A binder for this site must cover exposed hydrocarbon while accommodating the charges around it. The target, a polymerase nucleotidyl transferase domain-containing protein from an unclassified Candidatus Sumerlaeota organism, presents a partly greasy helix beside acidic loop and strand residues. The binder is a nanobody. Nothing here has been tested at the bench: structures and binding effects alike are computed.

Target sequence: MTVRNRNIDISDEKIEAFCRKWKIRELSLFGSVLREDFGPESDVDFLVVFAPEANWSLLDVIGAEQELSALLGRPVDLVEKQVVKNSANWIRRRHILNTARTVYDG

Starting nanobody: QVQLVESGGRLVQTGGSLRLSCAASGDTSSIDVMGWFRQAPGKEREFVAAISRDGGSTYYADSVAGRFTISRDNAKNTVALQMNSLKPEDTAIYYCAALTDTGSRRTFKYWGQGTQVTVSS

This is the structural model for those sequences.
């Protein structure tokens, strides 16, 4: 089965393997990848929820970003959902949380 | 602005070792992470290794783990990549990169021009 969005294409099997390796409970697309203004130079933004036991450092998350970037052939940004929930910018917070499209739910 | 200059790339034999160096200059106080990427002919650039500002944390791609070591010399503002047990598939242009401003986005913004490593069989 393939996770398909008009702007990216990657197999469910690859997404699942990535999420299991990195102890991810939820992975969602957000930002320009969901819109028509997504271009060849655009990063792919993901919201991520790690399992409570993951306890990843900054460098671990950078490694995960680079691994997923290799799978997609594009730059990737993994943003923890809690960081967005804690954002002072309530308009951006609400928009992201309401429009994100889940691609993996463990 | 940050400028990165790599050095140390050369031709080596399979099984050999090589040490790359990256000198950072400019607004280096803003750098949170330094790393190495590589690009083989006809392939996409891939991540190799990264090290935190304080040198306390490192991360390695699976393909190089156990063979490569990233280290940092804060006094000289340099980062090194020690490459051991080299294989022909390690042949690539190696790029030093720097990540600044880690808010909610983590992007390597600054890149060196690269140094060629060739591993002959």
């Amino acid at each position: 089965m393939t996770v398909r969005n008009r702007n990216i294409d990657i197999s469910d099997e690859k997404i699942e393997a990535f999420c299991r390796k990195w102890k991810i409970r939820e992975l969602s697309l957000f930002g320009s990848v969901l819109r028509e203004d997504f271009g060849p130079e655009s990063d792919v933004d993901f919201l991520v929820v790690f399992a409570p036991e993951a306890n990843w450092s900054l460098l671990d998350v950078i490694g995960a970003e680079q691994e997923l970037s290799a799978l997609l052939g594009r730059p990737v940004d993994l943003v923890e959902k809690q960081v967005v929930k804690n954002s002072a910018n309530w308009i951006r917070r609400r928009h992201i949380l309401n429009t994100a499209r889940t691609v993996y739910d463990g | 602005q940050v400028q990165l200059v790599e050095s140390g790339g050369r031709l080596v034999q399979t099984g050999g070792s090589l040490r790359l160096s990256c000198a950072a200059s400019g607004d280096t106080s803003s750098i949170d992470v330094m790393g190495w990427f590589r690009q083989a002919p006809g392939k996409e650039r891939e991540f190799v290794a990264a090290i935190s500002r304080d040198g306390g944390s490192t991360y390695y791609a699976d393909s190089v783990a156990g063979r490569f070591t990233i280290s940092r010399d804060n006094a000289k503002n340099t980062v090194a990549l020690q490459m051991n047990s080299l294989k022909p598939e390690d042949t690539a242009i190696y790029y030093c990169a720097a990540l600044t401003d880690t808010g909610s986005r983590r992007t390597f913004k600054y890149w060196g021009q690269g140094t060629q490593v060739t591993v002959s069989s």

Both chains are numbered sequentially, without an antibody scheme. Initially, the binder's CDR2 loop lies against the target's L59, while CDR3 meets I62, E65 and the acidic D43 and D45. Each candidate mutates the reference, the best binder so far.

## Candidate 1: S57A/Y59S

S57A/Y59S, in CDR2, is predicted to destabilize the complex. Both original residues touch the target's L59, and the tyrosine also reaches W22 and G63. The candidate has no reliable pose; losing the ring may matter, but the mutations are not separated.

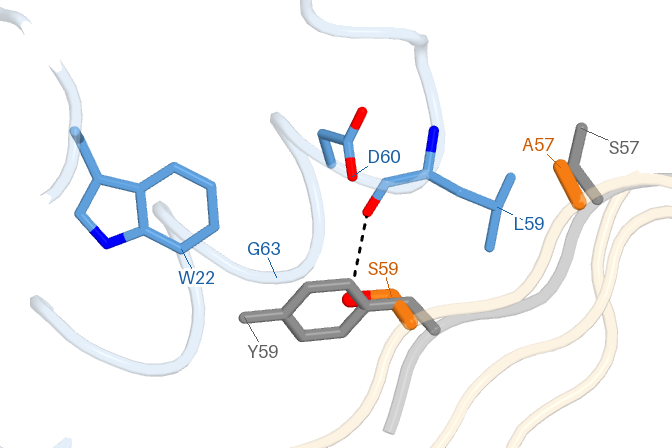
S57A/Y59S near the target's W22, L59, D60 and G63, with old side chains gray, new ones orange and target residues blue. Only one of the repeated predictions is pictured each time, with dashes for its possible hydrogen bonds; a bond that most other predictions lack is treated as absent in the text.

## Candidate 2: S104T/R106M

With S104T/R106M in CDR3, the modelled interface deteriorates sharply and its geometry becomes uncertain. The binder's S104 only grazes the target, whereas R106 lies against I62, pairs with E65 and hydrogen-bonds to the L78 backbone. Methionine cannot reproduce those polar interactions, a plausible cause.

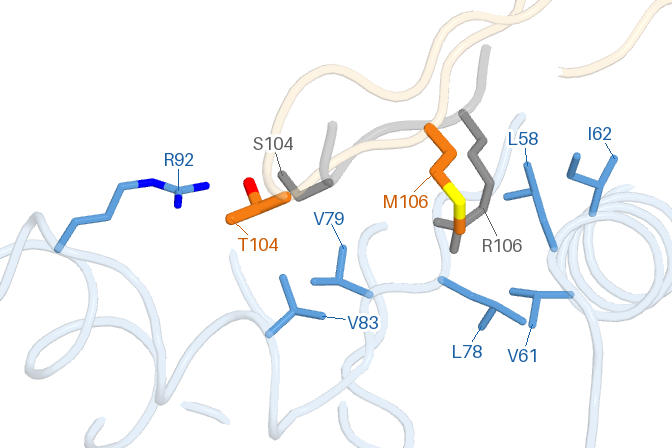
S104T/R106M near the target's L58, V61, I62 and L78.

## Candidate 3: Y59F/F108D

Y59F/F108D is predicted to destabilize the complex severely, leaving no dependable pose. It removes a hydroxyl in CDR2 and replaces a CDR3 ring resting on the target's I62 with a carboxylate. Charge against hydrocarbon is the likelier liability, though neither mutation is tested alone.

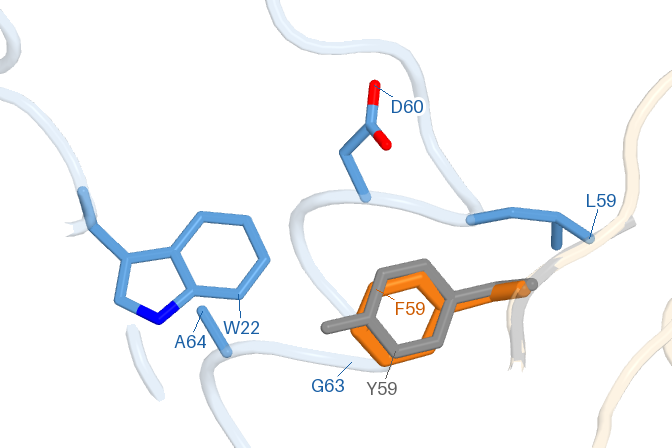
Y59F overlaid on the earlier pose, near the target's W22, L59 and G63.

## Candidate 4: S52M/S57F

The modelled interface deteriorates greatly under S52M/S57F. These CDR2 serines flank the target's L59, with S52 making only glancing contact. Larger groups may crowd the leucine, but no trustworthy pose is available to confirm this.

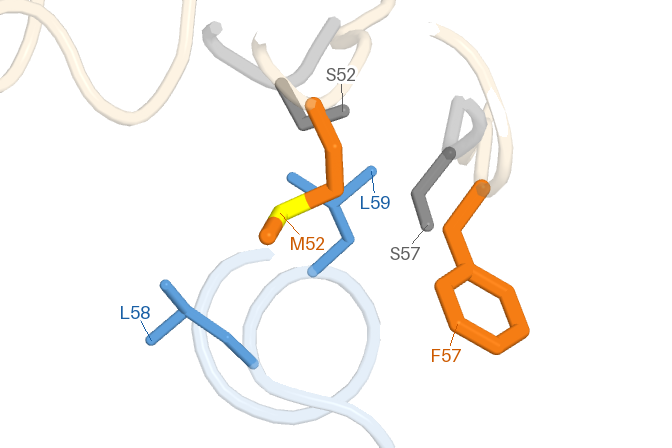
S52M/S57F beside the target's L58 and L59.

## Candidate 5: I51F

I51F is predicted to destabilize the complex. The CDR2 isoleucine scarcely meets the target's L59, and the new pose is unresolved, so contacts explain little. The ring might disturb the nanobody's own packing.

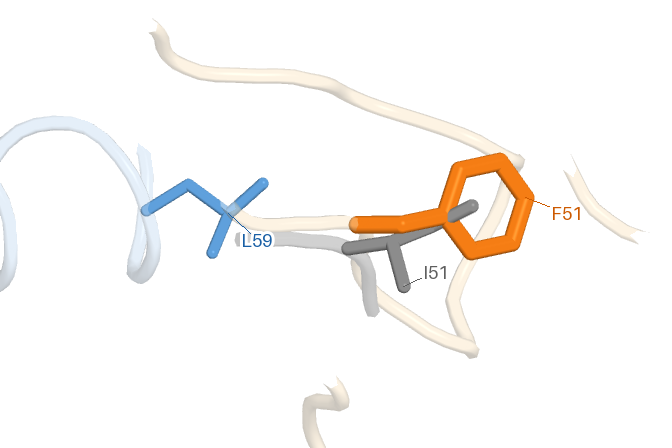
I51F near the target's L59.

## Candidate 6: T107R

With T107R, the modelled interface improves, and this becomes the reference. The CDR3 threonine has no lasting target contact; arginine forms salt bridges with D43 and D77 and leans on P75. Its reach and charge appear well matched to this acidic patch. Elsewhere, the binder's F47 gains the target's I62 and G63, while its Y59 leaves W22.

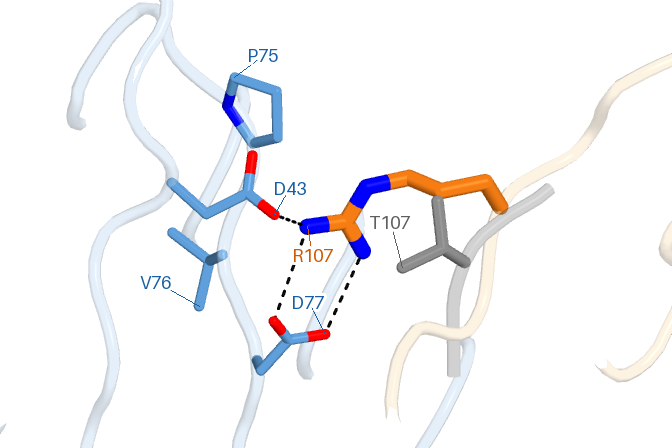
T107R among the target's D43, P75, V76 and D77.

## Candidate 7: L99E

L99E is predicted to destabilize the complex strongly, and no convincing pose emerges. The CDR3 leucine now only brushes the target's I62, so the cost may lie in desolvating glutamate or disturbing the loop.

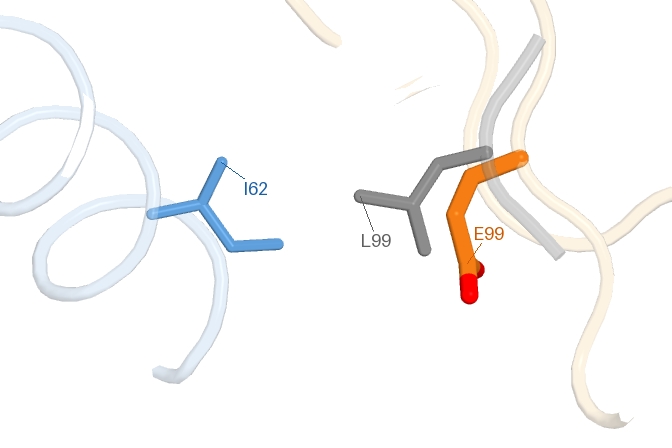
L99E overlaid on the earlier pose, beside the target's I62.

## Candidate 8: S57G

S57G leaves the modelled interface about as favorable as before. Removing this CDR2 side chain loosens contact with the target's L59, suggesting that the contact contributes little. The reference stays.

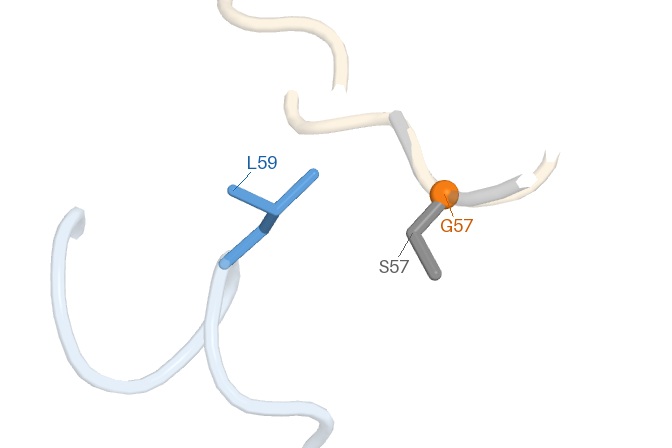
S57G beside the target's L59.

## Candidate 9: R106L

The modelled interface deteriorates markedly with R106L. Leucine fits against the target's L58, V61 and I62, but gives up arginine's salt bridge with E65 and hydrogen bond to the L78 backbone. Hydrophobic contact alone seems insufficient here.

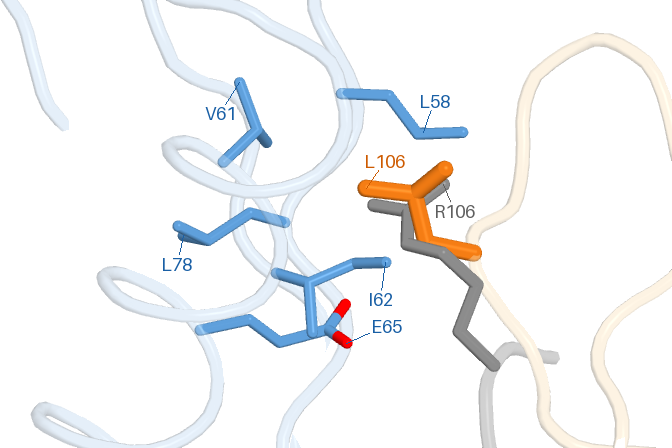
R106L among the target's L58, V61, I62, E65 and L78.

## Candidate 10: R106A

R106A is predicted to destabilize the complex greatly. Alanine loses all of arginine's partners and lies instead by the target's D43, P75 and V76, while the binder's R105 loses D43. The shift suggests that R106 holds CDR3 in register.

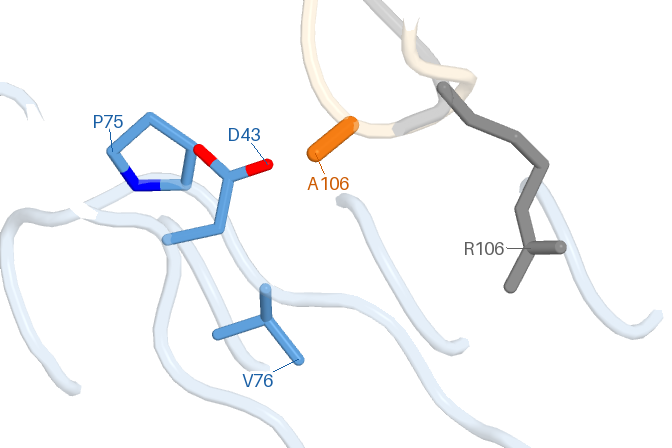
R106A near the target's D43, P75 and V76, with the old binder overlaid on the new pose.

## Candidate 11: R106K

Under R106K, the modelled interface deteriorates steeply. Lysine keeps the links to the target's E65 and L78, so local contacts do not explain the loss. The binder's framework D62 does approach the like-charged target E67. Arginine's flat guanidinium may set a geometry that an amine cannot.

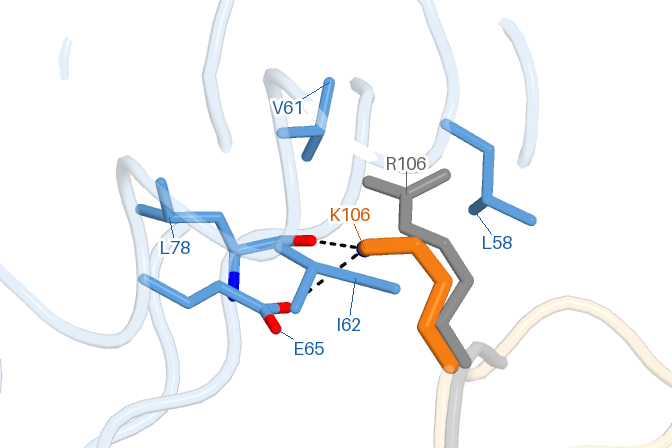
R106K near the target's I62, E65 and L78, with the old binder overlaid on the new pose.

## Candidate 12: T102S/R107T

T102S/R107T is predicted to destabilize the complex substantially. Neither residue at CDR3 position 102 holds a steady contact, while threonine at 107 surrenders the target's D43, D77 and P75. This reverses candidate 6, making the lost arginine the probable cause.

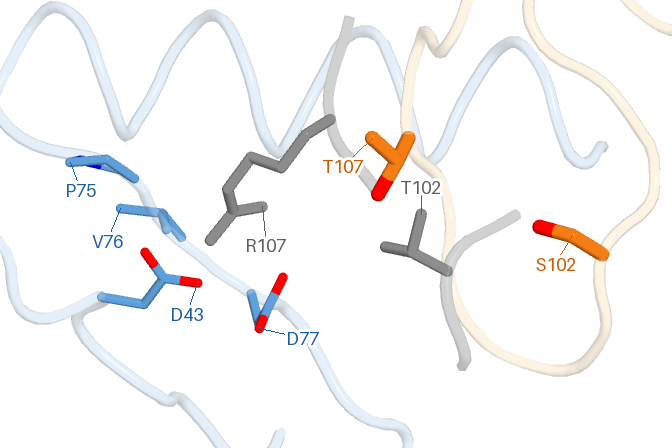
T102S/R107T with the target's D43, P75, V76 and D77.

## Candidate 13: R105F/R106D

With R105F/R106D, the modelled interface deteriorates drastically and no credible pose remains. The binder's R105 had paired with the target's D43, D45 and D77, and its R106 with E65. Removing both cations and adding an anion probably clashes with this acidic surface.

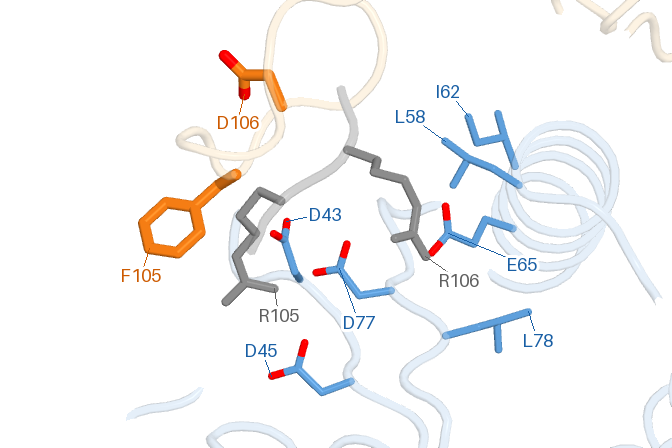
R105F/R106D overlaid on the earlier pose, near the target's D43, D45, E65 and D77.

## Candidate 14: T58I/Y59H

T58I/Y59H, in CDR2, is predicted to stabilize the complex and is carried forward. Position 58 remains peripheral. Histidine keeps tyrosine's contacts with the target's L59 and G63, adds W22 and hydrogen-bonds to D60, which a compact polar ring seems suited to do. The binder's S57 also gains a hydrogen bond to the target's S57, although its D62 nears E67.

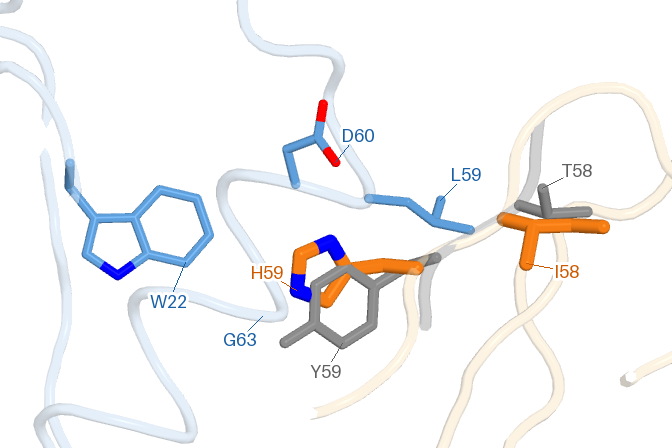
T58I/Y59H beside the target's W22, L59, D60 and G63.

## Candidate 15: R106K/R107K

R106K/R107K is predicted to destabilize the complex heavily. The binder's K106 retains the target's E65 and L78 and picks up D77, while K107 keeps D43 but loses D77. Charge is conserved, again suggesting that shape matters; R106K was already costly alone.

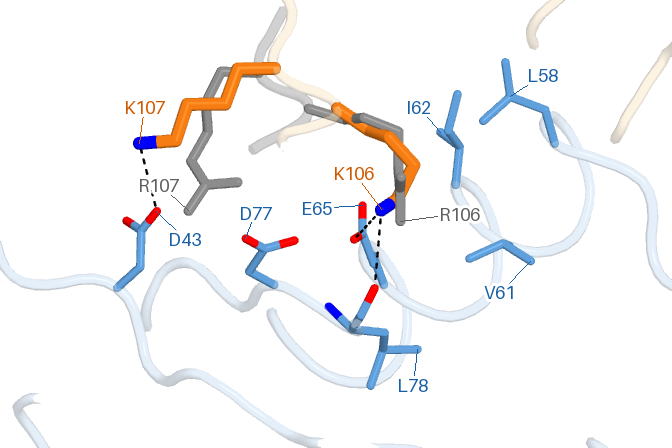
R106K/R107K near the target's D43, E65, D77 and L78.

## Candidate 16: S57I

The modelled interface deteriorates with S57I. Isoleucine still touches the target's L59 but cannot hydrogen-bond to the target's S57. Since glycine was tolerated earlier, hydrophobic bulk may be the greater problem.

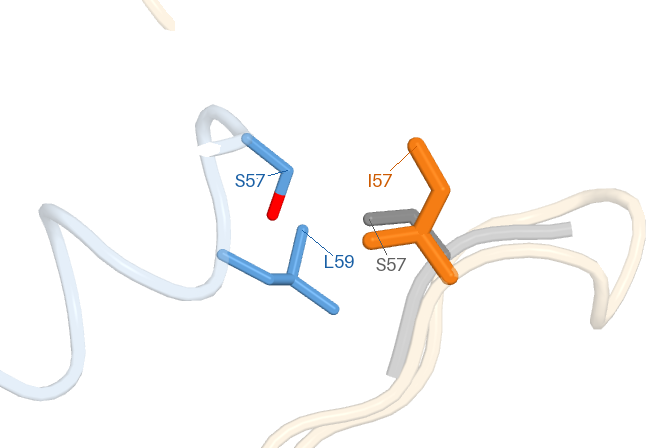
S57I beside the target's S57 and L59.

## Candidate 17: I58D/R105H

The modelled interface improves with I58D/R105H, which becomes the reference. The binder's D58, like isoleucine, only skims the target's L59 and D60. H105 exchanges salt bridges with D43 and D77 for a hydrogen bond and close contact with D77. This may ease crowding of cations beside the binder's R107, but neither mutation can be credited individually.

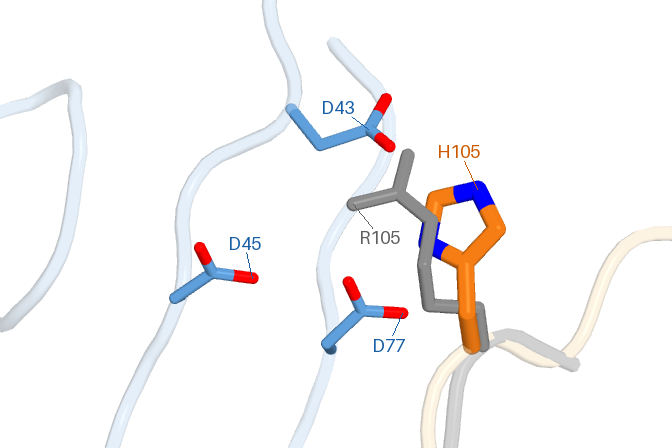
R105H near the target's D43, D45 and D77.

## Candidate 18: H59Y

H59Y is predicted to destabilize the complex considerably. Tyrosine still covers the target's W22, L59 and G63, but hydrogen-bonds to E67 instead of D60, and the binder's R106 loses L58. This reversal isolates histidine's value and suggests that its pairing with D60 matters.

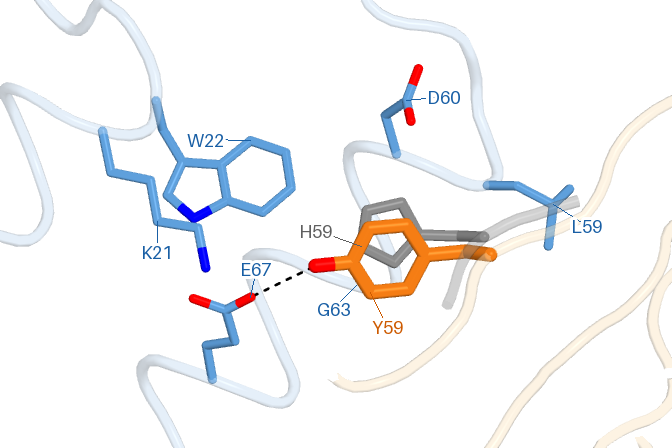
H59Y among the target's W22, L59, D60, G63 and E67.

## Candidate 19: S57T

S57T has essentially no predicted effect on stability, and the reference stands. Threonine touches the target's S57 and L59 without serine's hydrogen bond, so that bond appears dispensable.

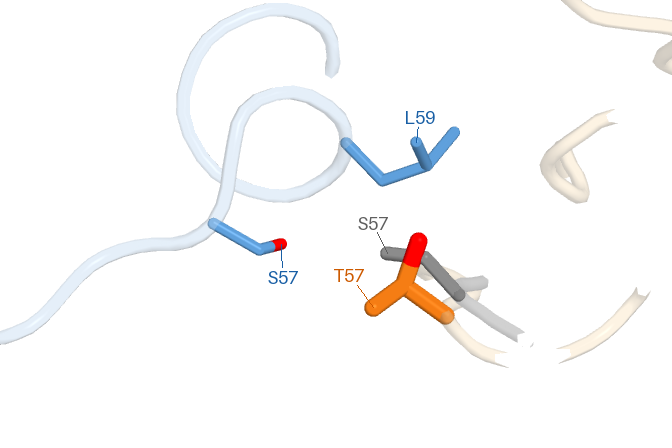
S57T beside the target's S57 and L59.

## What the site asks of a binder

The best design is candidate 17, carrying T58D/Y59H/R105H/T107R. It has a confidently modelled interface and is predicted to form a far more stable complex than the starting nanobody.

Final sequence: QVQLVESGGRLVQTGGSLRLSCAASGDTSSIDVMGWFRQAPGKEREFVAAISRDGGSDHYADSVAGRFTISRDNAKNTVALQMNSLKPEDTAIYYCAALTDTGSHRRFKYWGQGTQVTVSS

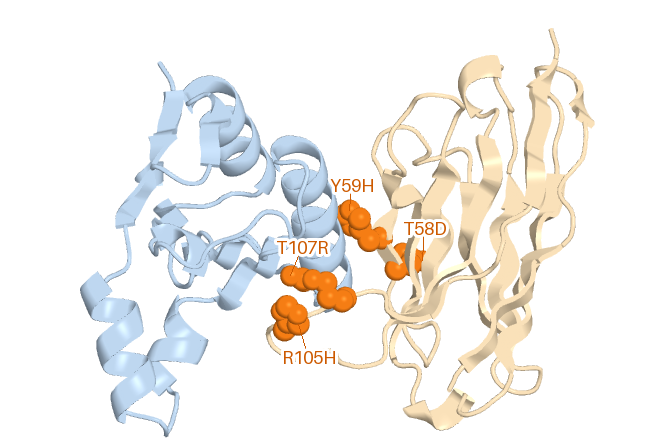
The final complex, with the target pale blue, the binder pale orange and side chains that differ from the start as orange spheres.

The predictions favor a CDR3 with arginine at 106, spanning the target's L58 and I62 to reach E65 and the L78 backbone, and arginine at 107, engaging D43 and D77. Histidine is accommodated at 105, at least alongside aspartate at 58. In CDR2, they favor histidine at 59, facing the target's D60, and a small residue at 57. The binder's V33 and F108 cover the target's L59 and I62, while framework F37 and F47 rest on Q66.

The predictions argue against replacing the binder's R106, even with lysine, and against added hydrophobic bulk at 51 or 57. They also disfavor acids near the target's I62, as at binder position 99 and, less certainly, 108. Matching this surface's charge appears to help most when the side chain also has the right reach and shape.